# A minibinder against a LysR family transcriptional regulator from Bacillaceae

Target sequence: MKLENLKMFCLVVDEGSISQAARLSFLSQPAVTRQIHQLENFYNTLLFDREEGRLRVTEAGKLLYPFAKAIVNDFNHSKVVIQQSTGGYNANLIVGASLTIGEYLLPSLLGRFKKQQPEIKVTLTIKNTPRVLEDLSNDVIDLALVEGLVENTDFI

Starting binder sequence: NLKKEAKKAKKKYNKLKNEQLKKLVKVIRKQLKEIIKDMREILKDLKEILEELEENGEDEELQEIIRKKIRPLEKLLENGVKMYVKKYDVDDDQ

Predicted starting complex, target first:
């Protein structure tokens, strides 16, 4: 069992689709399935099953999900902290944005920031709004720019 | 011990992140109003072009290209832009 198996599990849960997870990770569907099976073997239980041909998260999968998210987030956070402490004196700011905002707003906003603060590294990630807000809550990104109202009951 | 030193280093890094995020937020807030104004002008122009094409019954393929540009701009301007900024823990336990 590898950390990558937990990352893939989270991605499949988030997308609700092995094929979409494969596309987003640039892997084949069989490769995604093998990673899920490695994790299921480790826990000795199914984390997904099929009901009427549709992929479903098992009760074990639902229980695992918050732990898997936390583990992946802490691992990524530790890498950032160590890299920043050894690589320089400036933070790497990670901005997450929805597709529309990433396309229309961010190039000029980040370009102006880079011009004013050339020593501060800013990294951009573009995902749909639910994924952006999830990344924010998991400390994957530092700032989120999204459209409109988002119901906050799902972001604790 | 190492656990305590690691927490201290994380808090120091969090303080730097918070300070640099404030600078980025300031730039975003200052520029966002002007960019939204420009987007409203673009949307108005696209709607006028679309209306003209629809009235004349011209070039349905171009009409659909324009509708695809209008839809995300309308949604963005109607809903507005929300900014959520992480604030990293730097406090002492006081």

All structures and effects described here were computed, and none was measured.

## The second helix and its neighbours

Once Lys75→Tyr was made in the binder's second helix, binding was expected to increase. The lysine had only grazed the target's Glu147, whereas the tyrosine lay against Thr100 and Glu147 and hydrogen-bonded to the latter. A broad ring with a polar tip probably suited this partly polar surface, and the variant became the working design.

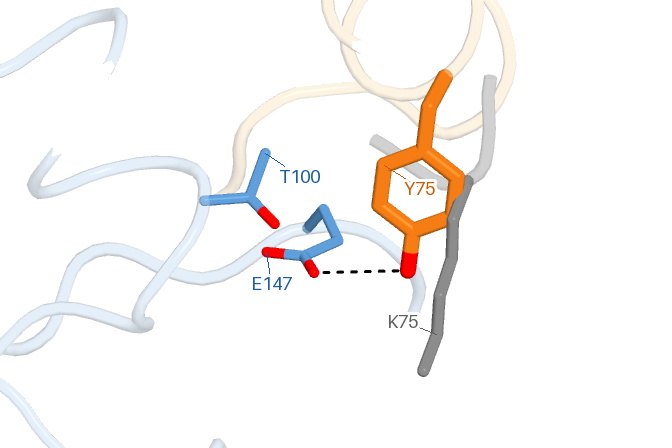
Lys75→Tyr beside the target's Thr100 and Glu147, with the old side chain gray, the new one orange and target residues blue. Only one of the repeated predictions is pictured each time, with dashes for its possible hydrogen bonds; the text follows the consensus of the predictions, so the two can differ.

With Ile35→Glu, Leu76→Ile, Met83→Glu and Lys86→Tyr, the binder's predicted hold loosened greatly. Glu83 scarcely reached the target's Leu143 and Leu145, against which methionine had rested, and Tyr86 gave up a salt bridge to Asp139. Glu35 hydrogen-bonded to the target's Ser108 but left Leu109. Placing carboxylates beside leucines was a plausible cost, though the substitutions were not separated.

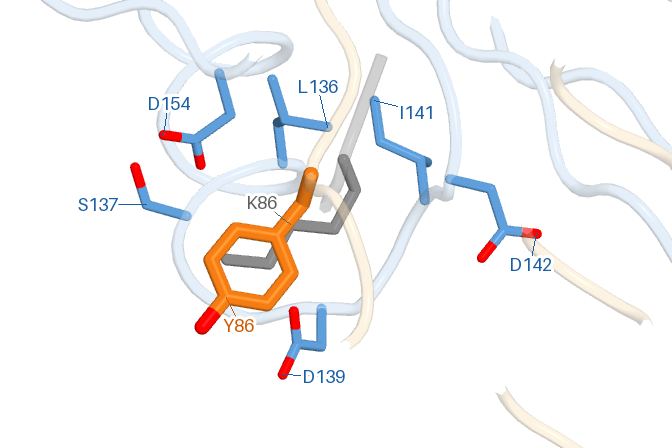
Lys86→Tyr near the target's Leu136, Asp139 and Asp142.

In predicted binding, the Pro72→Ala variant was impaired. Both residues touched the target's Tyr104 from the second helix, so the local contacts did not explain the result. Farther away, the binder's Leu24 and Ile28 lost contact with the target's Ile120 and Phe113, respectively.

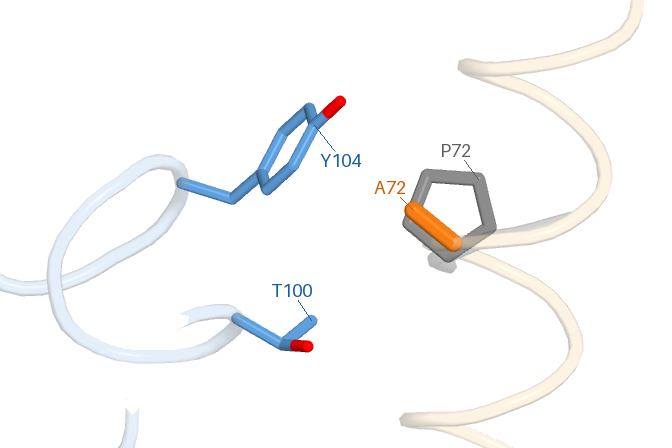
Pro72→Ala beside the target's Thr100 and Tyr104.

## The first helix and the strand

Leu24→Ser, Ile28→Lys, Met83→Phe and Lys86→Val together sent predicted binding far down. The binder could not be placed reliably, so its new contacts were unknown. Leu24 and Ile28 in the first helix had covered a hydrophobic patch around the target's Phe113, which a small polar residue and a charged one would probably fit poorly.

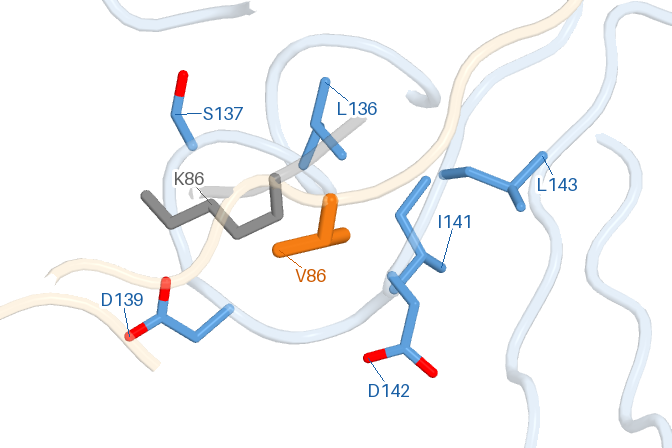
Lys86→Val near the target's Asp139 and Asp142, with the variant laid onto the earlier design's pose.

After Tyr84→Leu in the binder's strand, binding was expected to decrease. The backbone hydrogen bond to the target's Ala144 survived, but contacts with Val146, Val150 and Phe155 gave way to Leu136 and Ile156. The hydrogen bond to the Val150 backbone also disappeared. The shorter leucine apparently could not span the same surface.

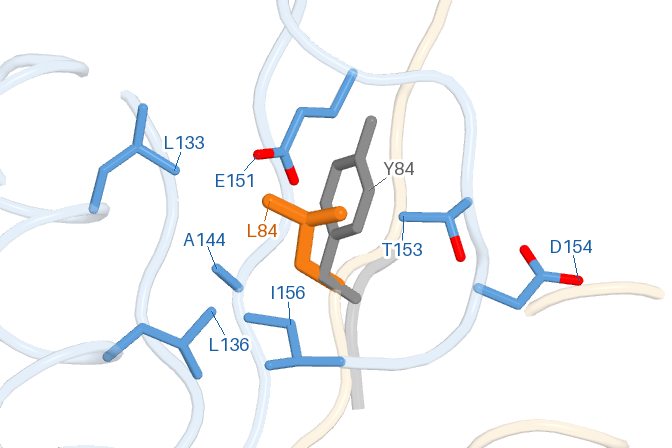
Tyr84→Leu among the target's Leu136, Ala144 and Ile156.

With Lys17→Asn, Gln31→Tyr, Leu32→Trp and Val81→Trp, the modelled grip weakened. Asn17 lost the salt bridge to the target's Asp142, and Tyr31 lost hydrogen bonds to Arg112 and Gln116. Trp32 left the target's Leu105 and Leu109, while Trp81 exchanged Ile101 for Leu145. The binder shifted, perhaps because two large rings did not fit where compact side chains had been.

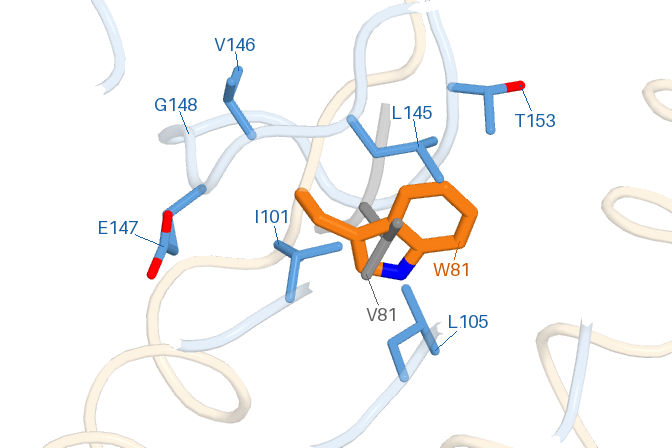
Val81→Trp near the target's Ile101, Leu105 and Leu145.

## The edges of the interface

The variant carrying Lys10→Gln, Tyr13→Met, Gly80→Ala and Tyr88→Arg was severely impaired in predicted binding. Tyr13 had lain along the target's His77, Val80, Val81 and Gln84, but methionine reached only Gln84 and Ser85. Arg88 gained a salt bridge to the target's Asp139 while losing a hydrogen bond to Asp142. Gln10 made little contact and Ala80 kept its backbone bond, leaving the lost aromatic surfaces as one possible cause.

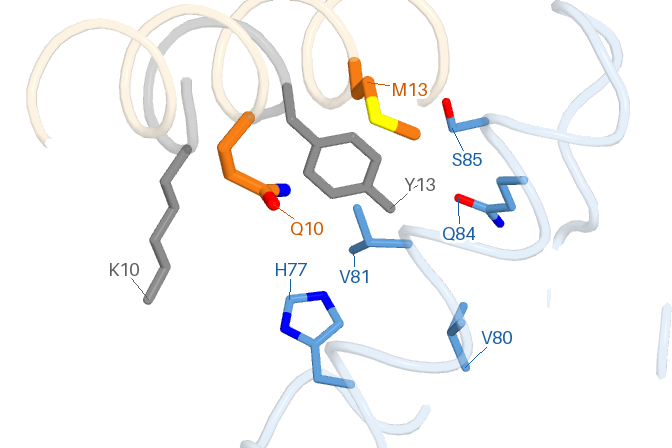
Tyr13→Met and Lys10→Gln along the target's His77, Val80, Val81 and Gln84.

Glu34→Lys, Val81→Ile, Lys82→Met and Tyr88→Leu brought computed binding sharply down. Reversing the charge at binder position 34 removed a salt bridge to the target's Arg112 and may have introduced repulsion. Leu88 no longer engaged the target's Asp139 or Asp142, and Ile81 lost Leu105. Met82 preserved the lysine's contacts, making it a less likely cause.

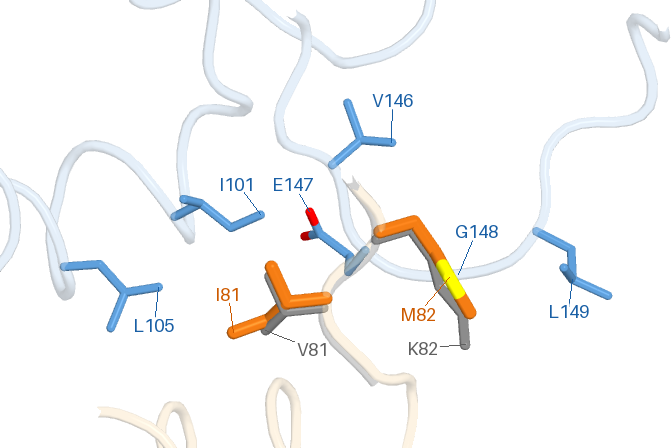
Lys82→Met and Val81→Ile near the target's Ile101, Leu105, Val146 and Gly148.

## Around the target's Leu105 and Phe113

With Leu76→Ile alone, binding was expected to stay about level, and leucine was retained. Both isomers rested against the target's Thr100 and Ile101. This tolerance suggested that the earlier loss involving Ile76 had arisen from its companion substitutions.

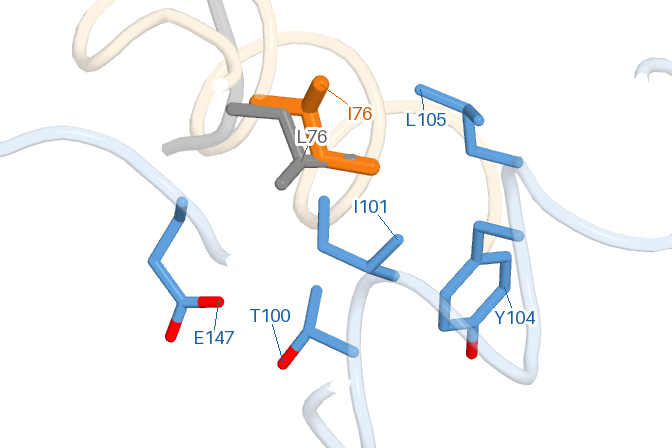
Leu76→Ile beside the target's Thr100 and Ile101.

With Ile28→Met, Ile35→Val, Pro72→Ala and Lys82→Thr, the predicted hold tightened. Met28 kept the target's Leu109 and Phe113 and also reached Leu110, as a longer, flexible chain might. Thr82 added a hydrogen bond to the target's Gly148 backbone, Val35 stayed against Ser108 and Leu109, and Ala72 still met Tyr104. No single substitution could be credited, and Ala72 alone had been unfavorable. All four were carried into the new working design.

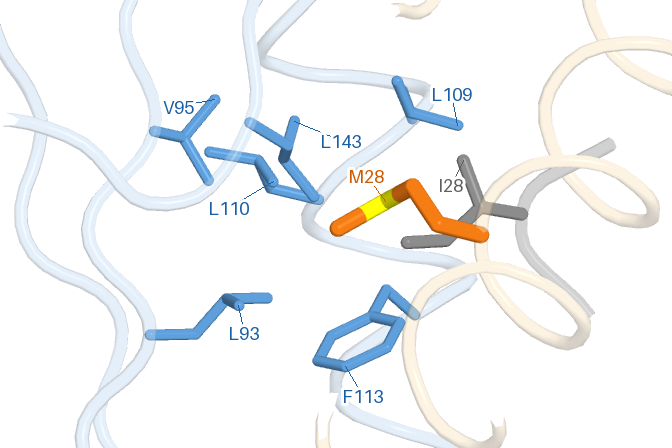
Ile28→Met among the target's Leu109, Leu110 and Phe113.

Predicted binding was essentially unchanged by Gln20→Arg in the first helix. The arginine traded contact with the target's Tyr89 for contact with Asn90 and a hydrogen bond to the Asn92 backbone. The exchange along this loop seemed even, and glutamine stayed.

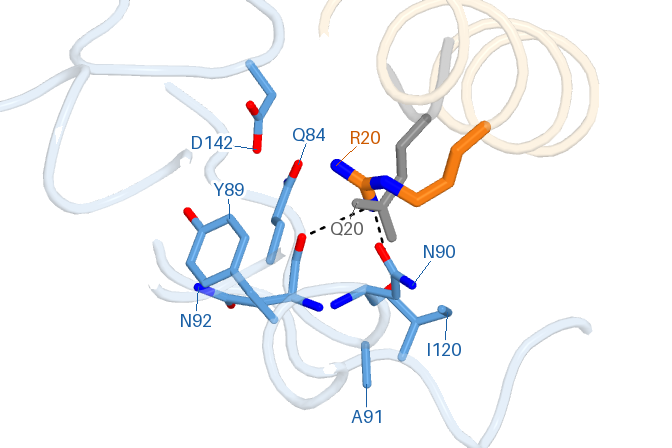
Gln20→Arg near the target's Tyr89, Asn90 and Asn92.

Lys10→Gly, Lys17→Arg, Tyr75→Phe and Leu76→Asn lowered computed binding. Position 10 remained free of steady contacts, and Arg17 kept the salt bridge to the target's Asp142. Phe75, lacking the hydroxyl, lost the target's Glu147, while polar Asn76 left Leu105 and only brushed Thr100. The loss therefore probably lay in the second helix.

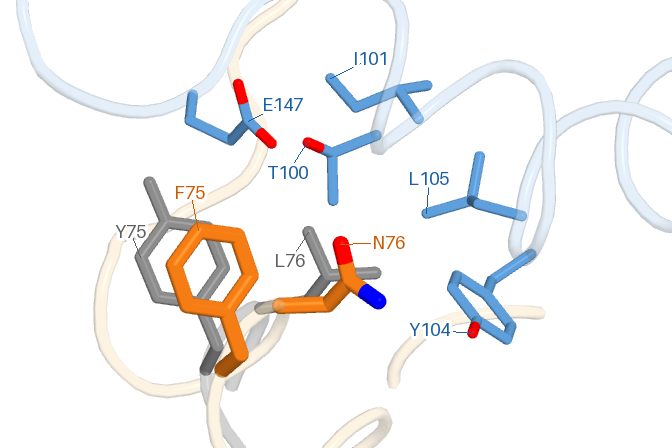
Leu76→Asn and Tyr75→Phe near the target's Thr100, Leu105 and Glu147.

Once Ala9→Thr, Leu24→Phe, Leu73→Glu and Val81→Thr were combined, binding was expected to fall. Phe24 kept the target's Phe113 but exchanged Gln117 and Ile120 for Leu93, and the neighbouring binder Met28 lost Leu110. Thr81 brought a hydroxyl to a hydrophobic site and lost the target's Ile101. Either change could have mattered, whereas positions 9 and 73 made little contact before or after.

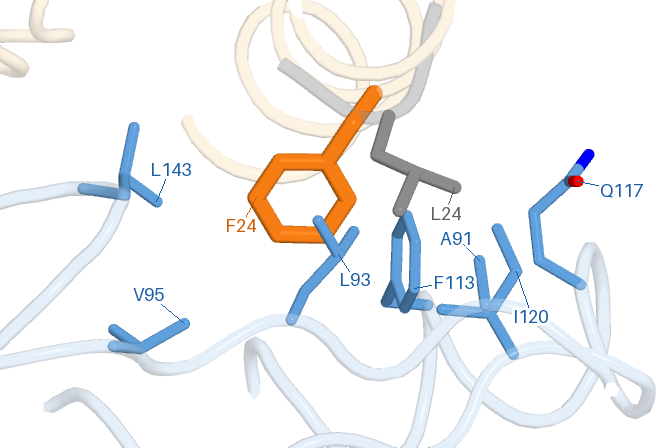
Leu24→Phe among the target's Leu93, Phe113, Gln117 and Ile120.

## The strand and its flanks

With Ala9→Lys, Leu16→Lys, Thr82→Met and Lys86→Ile, the modelled grip stayed much the same, and none was adopted. Both new lysines remained peripheral. Met82 kept the backbone bond to the target's Val146 and lay against Gly148 and Leu149. Ile86 lost the salt bridge to the target's Asp139 but touched Leu136 and Phe155, so hydrophobic contact may have offset the lost polar bonds.

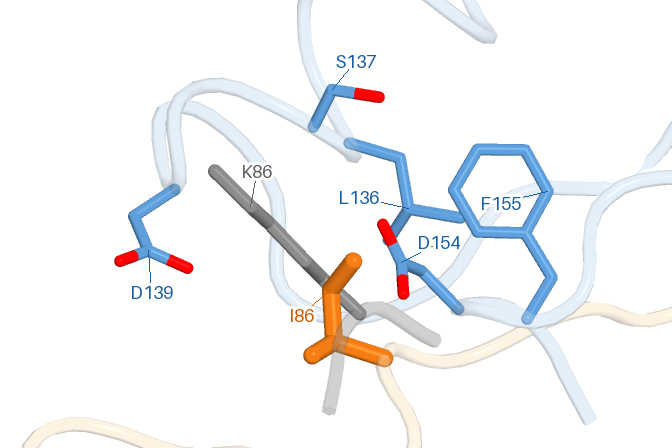
Lys86→Ile near the target's Leu136, Asp139 and Phe155.

The variant with Leu16→Asn, Leu24→Gln, Gln31→Glu and Tyr84→Met was about equal in predicted binding and was set aside. Asn16 made no lasting contact, and Gln24 left the target's Phe113 but kept Ile120. Glu31 formed a salt bridge with the target's Arg112. Unlike the earlier leucine, Met84 still reached the target's Val150 and Phe155. Gains may have masked losses here.

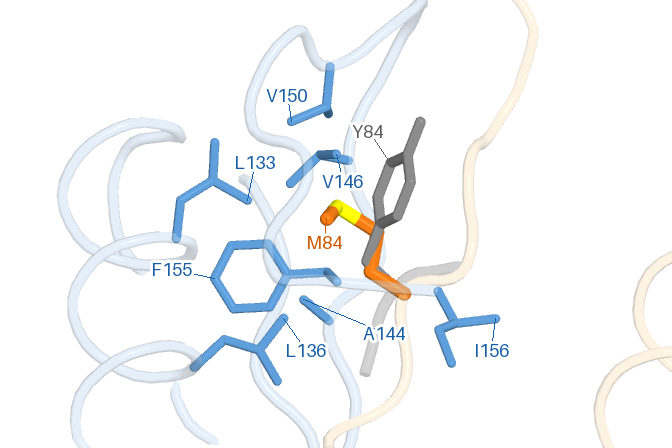
Tyr84→Met among the target's Leu133, Leu136, Val150 and Phe155.

Asp91→Tyr in the binder's tail left computed binding flat. Neither residue engaged the target steadily, so the ring apparently had nothing to contribute, and aspartate remained.

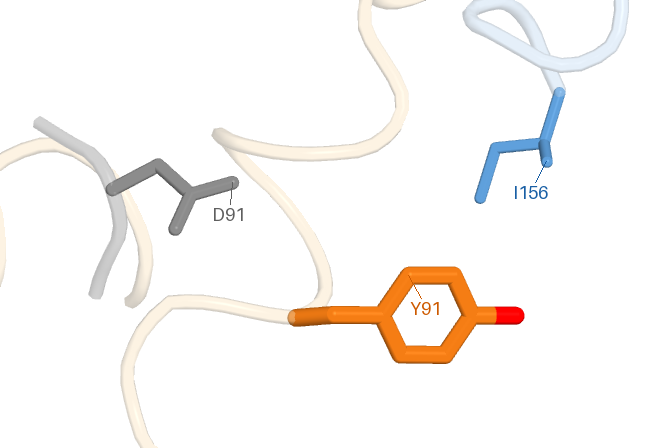
Asp91→Tyr near the target's Ile156, with the old binder laid onto the new pose.

After Met28→Ile, Ala72→Pro, Tyr75→Lys and Thr82→Lys, binding was expected to decrease greatly. These substitutions restored the starting sequence. Ile28 lost the target's Leu110 and Phe113, Pro72 left Tyr104, Lys75 made no steady contact, and Lys82 lacked threonine's hydrogen bond to Gly148. The reversal supported the retained substitutions as a group.

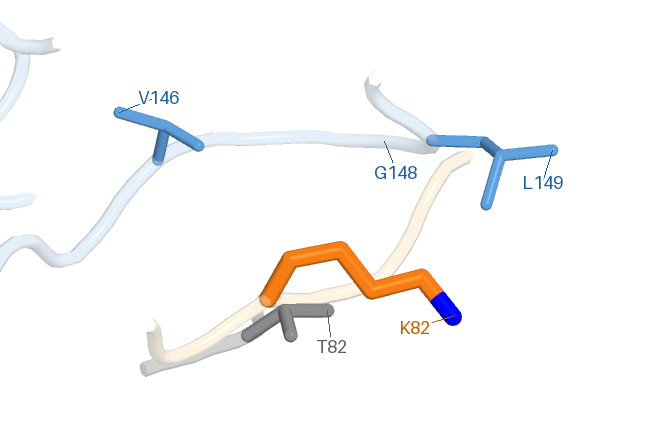
Thr82→Lys beside the target's Val146, Gly148 and Leu149.

## What the target asks of a binder

The best design carried Ile28→Met, Ile35→Val, Pro72→Ala, Lys75→Tyr and Lys82→Thr. It had a confidently modelled interface and was predicted to bind far better than the starting binder.

Final sequence: NLKKEAKKAKKKYNKLKNEQLKKLVKVMRKQLKEVIKDMREILKDLKEILEELEENGEDEELQEIIRKKIRALEYLLENGVTMYVKKYDVDDDQ

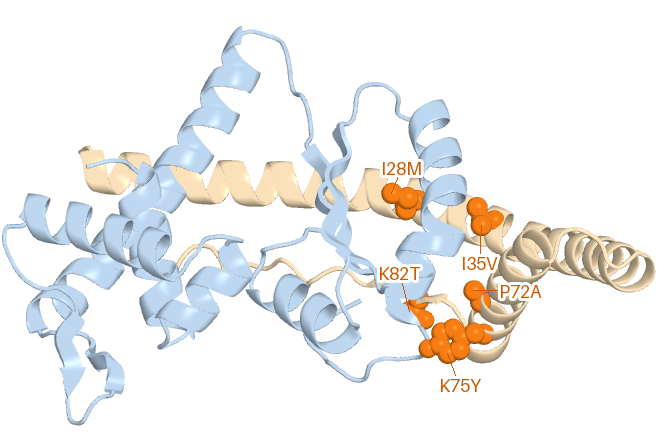
The final complex, with the target pale blue, the binder pale orange and side chains that differ from the start as orange spheres.

The predictions favored moderately sized hydrophobic side chains at binder positions 24, 28, 32, 35, 76 and 81, covering the target's surface from Thr100 to Ile120. They favored tyrosine at binder position 75, against the target's Thr100 and Glu147, the only gain traced to a single substitution. The binder's strand paired with the target's Ala144 and Val146, with Met83 against Leu143 and Leu145 and a long side chain at 84, tyrosine or possibly methionine, reaching Val150 and Phe155.

Around this core, the favored designs kept Tyr13 and Tyr88, a positive charge at 17 for the target's Asp142, and acidic residues near its Arg112. Binder positions 20, 82, 86 and 91 accepted some variation. The predictions disfavored leucine at 84 and, on the weaker evidence of combined substitutions, charges or bulky rings in the aliphatic core, polar residues at 76 and 81, and a positive charge facing the target's Arg112.